Engineer: The target is restriction endonuclease subunit S from Faecalicatena fissicatena, possibly just one domain: RFVELFGDPVINSMGWKKALIGDDCFVTKLAGFEYTQYINYEDSGDVVMVKAQNVKNGKLNRKELSFISNEVSDSLPRSQLAPGDVVMTYVGANIGDVAIIDNEYKYHLAPNVAKIRPDSERYNSIYFMYMLMLLNAYIVKNSADTAKAALGMERIRKLNVFVPPIELQNQFADFVASVDKSK

The starting binder is a nanobody: QVQLQESGGGLEQAGDSLRLSCAASGLSLSIFDMGWFRQAPGKEREFVAYIGYKGDITYYTNSVKGRFTISRDNAKNTVYLQMNSLKPEDTAVYYCARDRGGDSIDSPSDYSYWGQGTQVTVSS

The predicted pose of the binder on its target:
Amino acid sequence: RFVELFGDPVINSMGWKKALIGDDCFVTKLAGFEYTQYINYEDSGDVVMVKAQNVKNGKLNRKELSFISNEVSDSLPRSQLAPGDVVMTYVGANIGDVAIIDNEYKYHLAPNVAKIRPDSERYNSIYFMYMLMLLNAYIVKNSADTAKAALGMERIRKLNVFVPPIELQNQFADFVASVDKSK
Amino acid sequence: QVQLQESGGGLEQAGDSLRLSCAASGLSLSIFDMGWFRQAPGKEREFVAYIGYKGDITYYTNSVKGRFTISRDNAKNTVYLQMNSLKPEDTAVYYCARDRGGDSIDSPSDYSYWGQGTQVTVSS
Repeated sequence: RFVELFGDPVINSMGWKKALIGDDCFVTKLAGFEYTQYINYEDSGDVVMVKAQNVKNGKLNRKELSFISNEVSDSLPRSQLAPGDVVMTYVGANIGDVAIIDNEYKYHLAPNVAKIRPDSERYNSIYFMYMLMLLNAYIVKNSADTAKAALGMERIRKLNVFVPPIELQNQFADFVASVDKSK
Repeated sequence: QVQLQESGGGLEQAGDSLRLSCAASGLSLSIFDMGWFRQAPGKEREFVAYIGYKGDITYYTNSVKGRFTISRDNAKNTVYLQMNSLKPEDTAVYYCARDRGGDSIDSPSDYSYWGQGTQVTVSS
């Protein structure tokens, strides 16, 4: 369905305008020292930590959740997550898995997961997340110079993304929502 | 073309006030945290102030706390630095930059899309 509306994202078959993720999105992670100094996981609490195991096939897998308090999360505002943010795993065997942040909980980044906040005036978040899923699969599968071990924030920021008209992106997102409802 | 443009610098007397602006063209500031840095002759670029993308979180280097205020107007795609009670030690070229989301708010290496700077000179 994505390819029907937007073409093949690997070759940009419909010729959409390109942009770098680093230009159109805020990309960050939980800093190692912030994790070490401030984060202690609990079995219950106010804020769900989004761990790499929770990032699967465009959605959050909410099994075996870990939590922190609102106070801890609010002390680390750059790694807080909001609905519509996209997260991507950047370390380990499952590099490039993505999910979109929903409104079921308040969420915070855990280690090994990056936040990618797209500009809402240029991107529908559902469109953006699916584009990344398709681009990542092709780049990982066909790259001769595999970036798996070195997929850092700068490599994410240098990824090209495509910017179709926002109305078409919204049409796609509505389609995705209708399919999810019919399950 | 992508750029940040600082303006509002000038020659001031100690105790005066000055307001710097940083306007963006070809790039959006509305979802990005932003920072101001300054560089005195012969010194490294140093952190001055930081503002979160919603404008509700700010940080300042100790030497400017209580004197400088960072603010933003996302509708105008602009960030400001209000500089009150200026001192000769504030003399520098002032740069704005867009936070790339690195590990810290006060390291120049964690920022991208730097402006060309605006000179602030404070005489005693």

How does it sit?

Analyst: All structures and binding effects here are computed, not measured. Numbering is sequential along each chain, with no antibody scheme. In CDR1, Ile31 and Phe32 lie against target strands around Cys25, Phe26 and Arg117. In CDR2, Tyr53 meets target Arg117 and Ile57 meets target Pro77. CDR3 pairs Asp99, Arg100 and Asp103 with target Arg78, Glu154 and Lys29 respectively, while Arg98 and Tyr113 hydrogen-bond around target Asp23.

Engineer: Would it bind better or worse after Ser30Arg and Lys54Leu?

Analyst: Worse, the prediction says. Ser30 only grazes target Asp119, whereas Arg30 forms salt bridges with it and target Glu121. Position 54 has no stable contact either way, and binder Ile31 loses target Pro118. The new charge pairs bring no net benefit, and the cause is unclear.

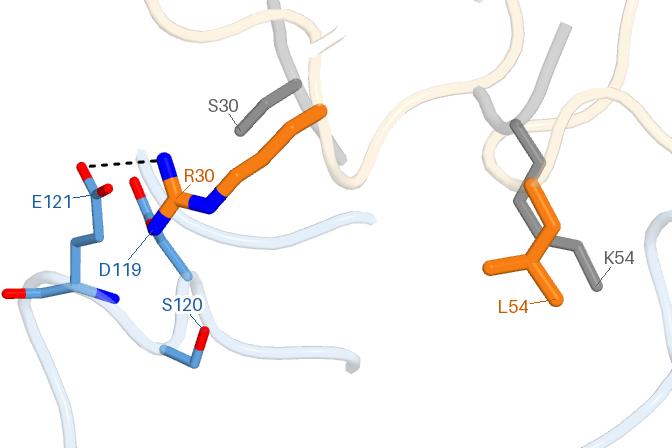
Ser30Arg and Lys54Leu, with old side chains gray, new ones orange, and target Asp119, Ser120 and Glu121 blue. These views use one predicted model apiece and draw its polar contacts as dashes; only those that persist from model to model count as bonds in the text.

Engineer: What's the effect of Ser30Ile, Tyr50Phe and Tyr113Ser?

Analyst: Negative, as modelled. Ile30 makes no lasting contact, Phe50 trades a glancing touch on target Arg78 for packing against target Pro77, and Ser113 drops the hydrogen bond to target Asp23. That loss may outweigh the added packing.

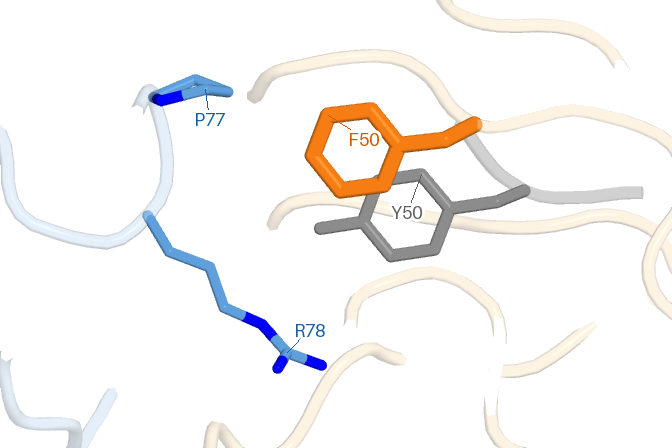
Tyr50Phe with target Pro77 and Arg78.

Engineer: Is Tyr53Phe with Asp99Ser an improvement?

Analyst: No, a large predicted regression. Phe53 still rests on target Arg117 and Ser99 on target Phe26, but neutral serine cannot keep the salt bridge to target Arg78. That is a plausible cause, though binder Arg100 and Tyr113 also lose hydrogen bonds.

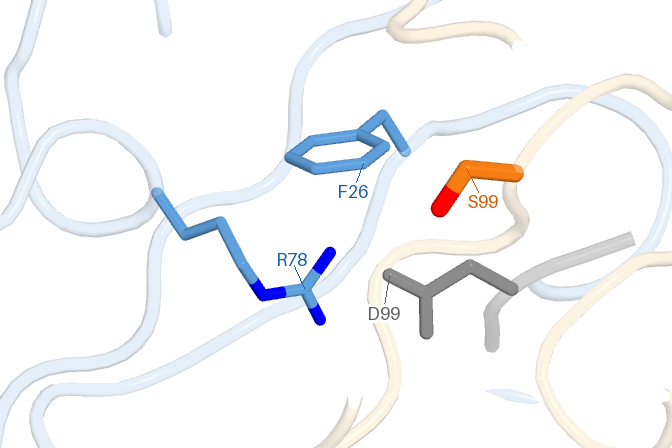
Asp99Ser with target Phe26 and Arg78.

Engineer: Would Arg100Asp with Tyr113Asn make a stronger or weaker candidate?

Analyst: Far weaker, by prediction. No reliable bound arrangement emerges, so the new contacts are unknown. Arg100 pairs with target Glu154, and an aspartate there could turn attraction into repulsion.

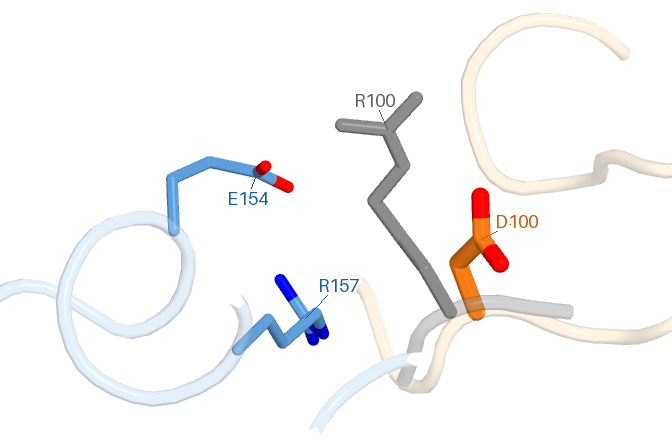
Arg100Asp with target Glu154 and Arg157.

Engineer: Is binding better after Tyr50Met and Tyr53Asn, or not?

Analyst: Not better; it is computed to be much worse. Met50 loses the faint touch on target Arg78, and Asn53 only brushes target Arg117, where tyrosine lies against it. A small, neutral side chain may offer that arginine too little.

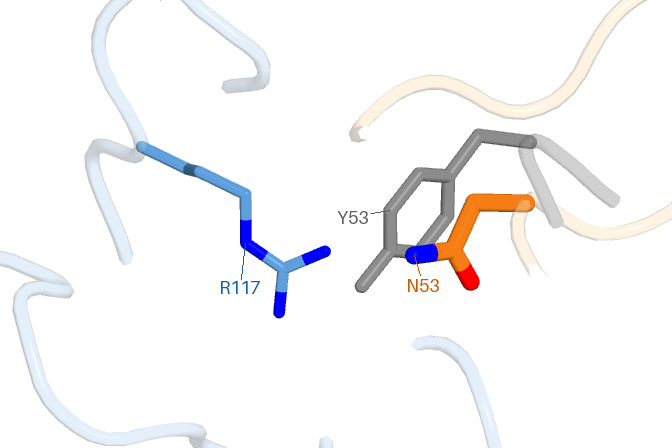
Tyr53Asn with target Arg117.

Engineer: Could Phe32Val and Tyr113Ser cost the binder some grip?

Analyst: Yes, the predicted grip loosens greatly, and the binder cannot be placed with confidence. Valine may be too short to cover target Cys25 and Phe26 as the ring does, but the tyrosine bonding to target Asp23 is gone too.

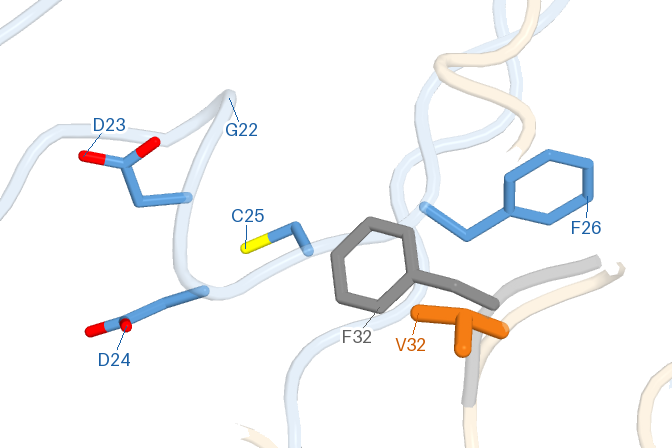
Phe32Val with target Gly22 through Phe26.

Engineer: Better or worse after Tyr53Glu, Arg98Tyr and Tyr113Asn?

Analyst: Much worse, apparently, with no dependable predicted complex. The swaps remove the ring on target Arg117 and the side chains bonding to target Gly22 and Asp23, so blame cannot be divided.

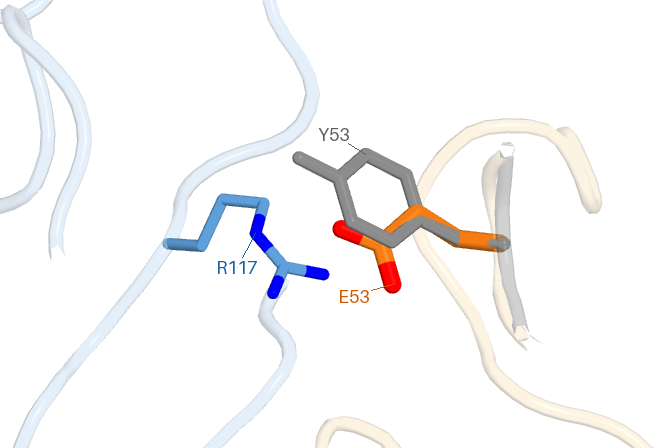
Tyr53Glu with target Arg117, the variant overlaid on the earlier design's pose.

Engineer: What's the effect of Arg100His with Tyr113Arg?

Analyst: Negative, in the prediction. Arg113 turns the hydrogen bond with target Asp23 into a salt bridge. His100 keeps the backbone bond to target Arg157, but has only a hydrogen bond to target Glu154 in place of a salt bridge. Histidine is mostly uncharged, so charge may matter here. The start remains the best design so far.

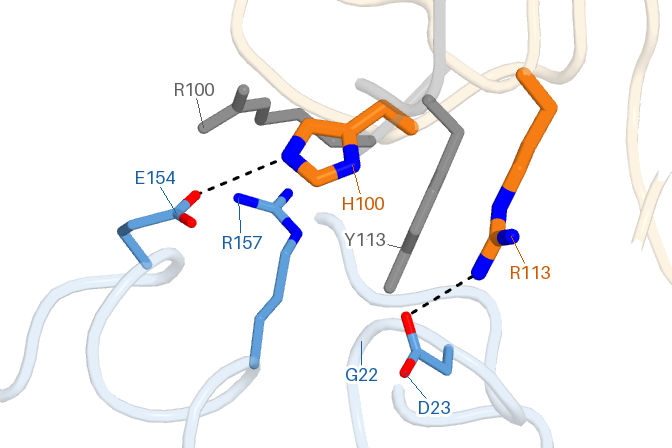
Arg100His and Tyr113Arg with target Asp23, Glu154 and Arg157.

Engineer: Do Ile31Val and Asp33Pro represent an improvement?

Analyst: Yes, a predicted improvement, and both carry forward. Val31 stays against target Arg117, Pro118 and Asp119, though it gives up target Cys25 and a backbone bond to Arg117. Pro33 settles onto target Phe26, which aspartate hardly reaches, and binder Phe32 gains target Asp24. Nonpolar proline plausibly suits an aromatic neighbour better, but neither swap is tested alone.

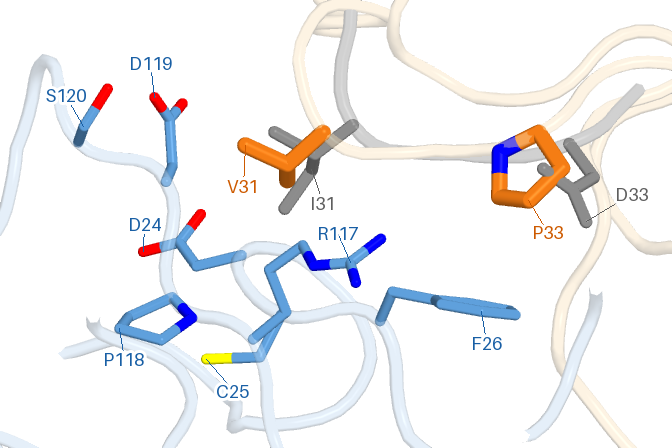
Ile31Val and Asp33Pro with target Asp24 through Phe26 and Arg117 through Ser120.

Engineer: On that design, do Ser28Arg and Tyr53Asp give a stronger or weaker candidate?

Analyst: Neither; it seems equivalent in the prediction and is not kept. Arg28 replaces a hydrogen bond to target Asp119 with salt bridges to it and target Glu121. Asp53 exchanges packing for a salt bridge with target Arg117. Binder Arg98 loses its bond to target Asp23, so gains and losses may cancel.

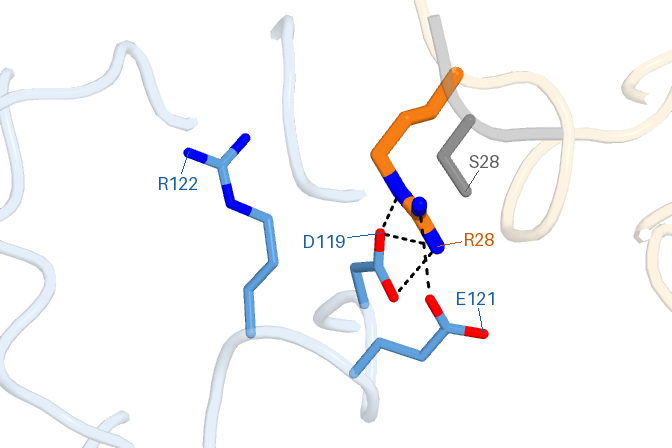
Ser28Arg with target Asp119, Glu121 and Arg122.

Engineer: Is binding better after Asp103Ser and Tyr113Arg?

Analyst: Not better; it is expected to be about unchanged, so neither stays. Ser103 loses the salt bridge to target Lys29 and the contact with target Ala31. Arg113 leaves target Asp23 to pair with target Asp24, close to the like charge of target Arg122. The Lys29 bridge appears dispensable in this combination.

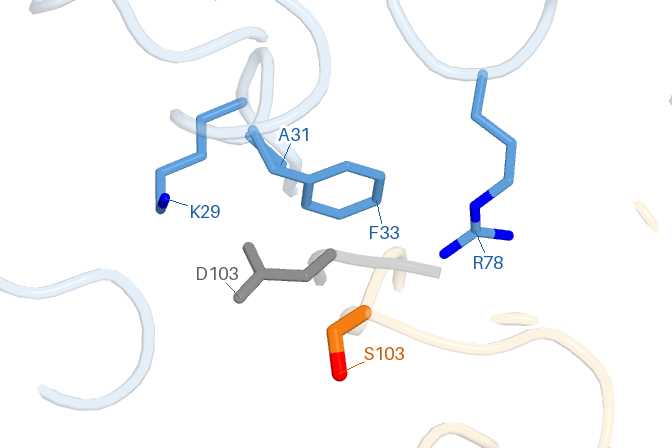
Asp103Ser with target Lys29, Ala31, Phe33 and Arg78.

Engineer: Could Ser30Arg and Gly102Tyr cost some grip?

Analyst: No, the modelled grip tightens, making this the best design so far. Position 30 goes from skimming target Asp119 to a salt bridge with target Glu121. Tyr102 keeps the backbone bond to target Arg78, hydrogen-bonds to target Glu154 and leans on target Arg157, while binder Gly101 takes over its bond to target Thr28. Binder Tyr50 also gains a bond to Arg78. The longer reach of either new side chain could help.

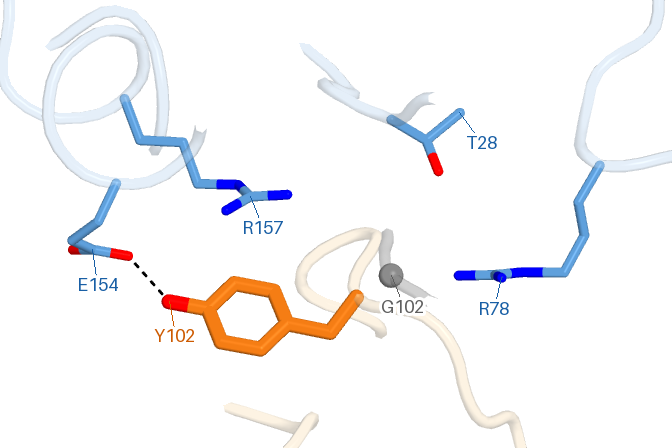
Gly102Tyr with target Thr28, Arg78, Glu154 and Arg157.

Engineer: From there, better or worse after Ser28Leu and Tyr102Val?

Analyst: Worse, as computed. Leu28 touches target Asp24 and Asp119 but lacks serine's hydrogen bond to the latter. Val102 loses the bonds to target Arg78 and Glu154 and scarcely meets the surface. Nonpolar side chains may be poor partners for these charged patches.

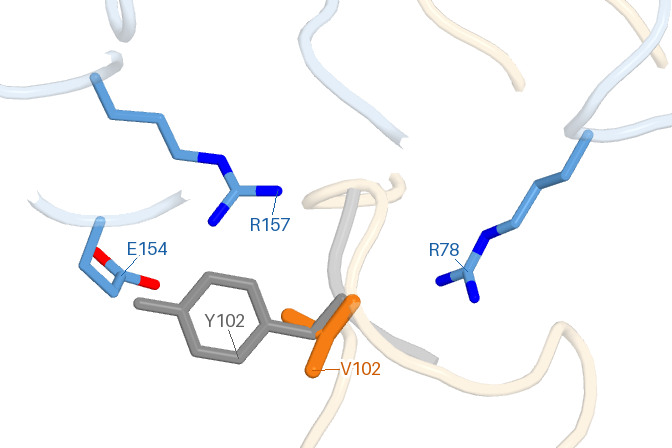
Tyr102Val with target Arg78, Glu154 and Arg157.

Engineer: And the effect of Arg100Phe with Ile105Val?

Analyst: Strongly negative, by prediction. Val105 still rests against target Arg78. Phe100 lies against target Glu154 and Arg157 and keeps its backbone bond, but the salt bridge is gone. Packing seems a poor substitute for that charge.

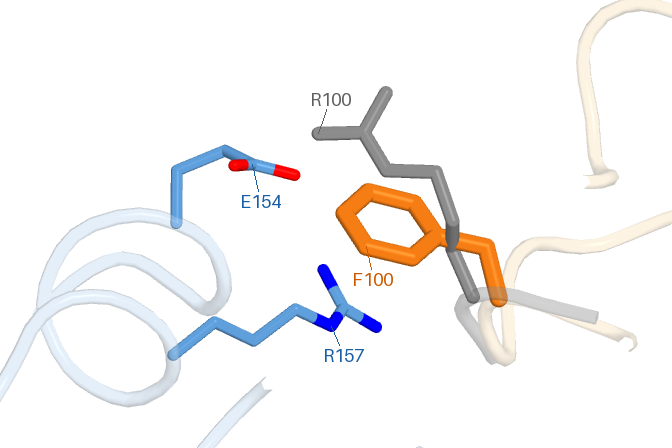
Arg100Phe with target Glu154 and Arg157.

Engineer: Is the trial of Tyr50Asp, Tyr53Trp and Tyr102Gly an improvement?

Analyst: Yes, a predicted improvement, and all three are kept. Trp53 offers target Arg117 a broader ring, which may suit its flat, positive group. Yet Asp50 only grazes target Arg78, losing tyrosine's hydrogen bond. Gly102 keeps its backbone bond to Arg78 but gives up target Glu154 and Arg157. The contacts do not readily explain the gain.

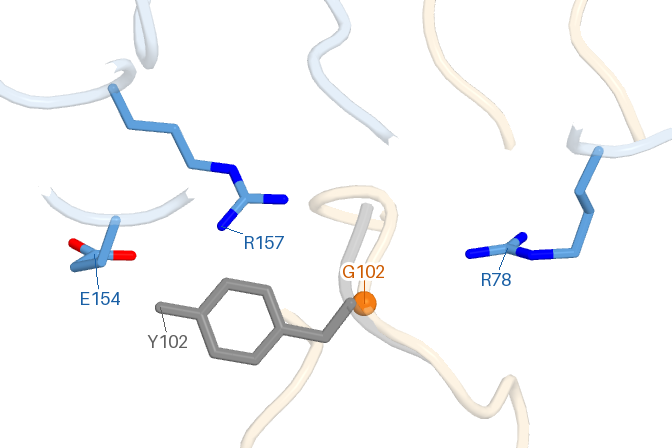
Tyr102Gly with target Arg78, Glu154 and Arg157.

Engineer: Which design is best overall?

Analyst: The one carrying Ser30Arg, Ile31Val, Asp33Pro, Tyr50Asp and Tyr53Trp, with position 102 back to glycine. Its interface is confidently modelled, and it is predicted to bind far better than the start: QVQLQESGGGLEQAGDSLRLSCAASGLSLRVFPMGWFRQAPGKEREFVADIGWKGDITYYTNSVKGRFTISRDNAKNTVYLQMNSLKPEDTAVYYCARDRGGDSIDSPSDYSYWGQGTQVTVSS

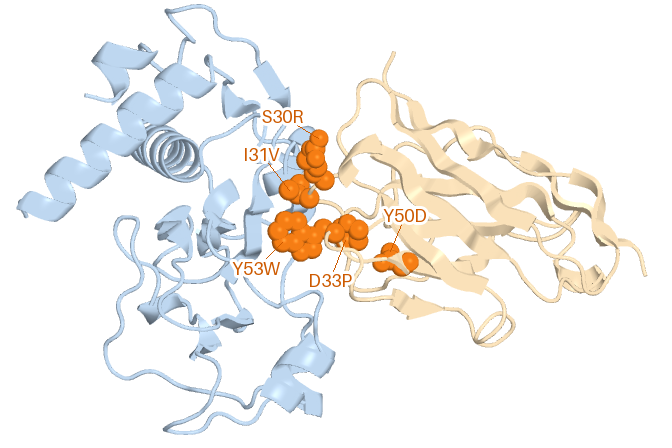
The final complex, with the target pale blue, the binder pale orange and side chains that differ from the start as orange spheres.

Engineer: What does this target want from a binder?

Analyst: The swaps come in groups, so preferences at single positions are inferences. In CDR3, the predictions favor positive Arg100 facing target Glu154, acidic Asp99 facing target Arg78, and Arg98 bonding to the backbone of target Gly22 and Asp23. In CDR1, they favor nonpolar Val31, Phe32 and Pro33 over the target strands around Phe26 and Arg117. At binder position 53, they favor a large aromatic against target Arg117, though aspartate holds level in one pairing.

Binder Arg30 appears in both a gain and a loss, and position 102 accepts glycine or tyrosine. Most variants replacing Tyr113 fare worse, so keeping it is the cautious choice. The predictions argue against removing the charges at 99 and 100, shrinking Phe32, or placing asparagine at 53 or valine at 102, and extra salt bridges alone do not ensure better predicted binding.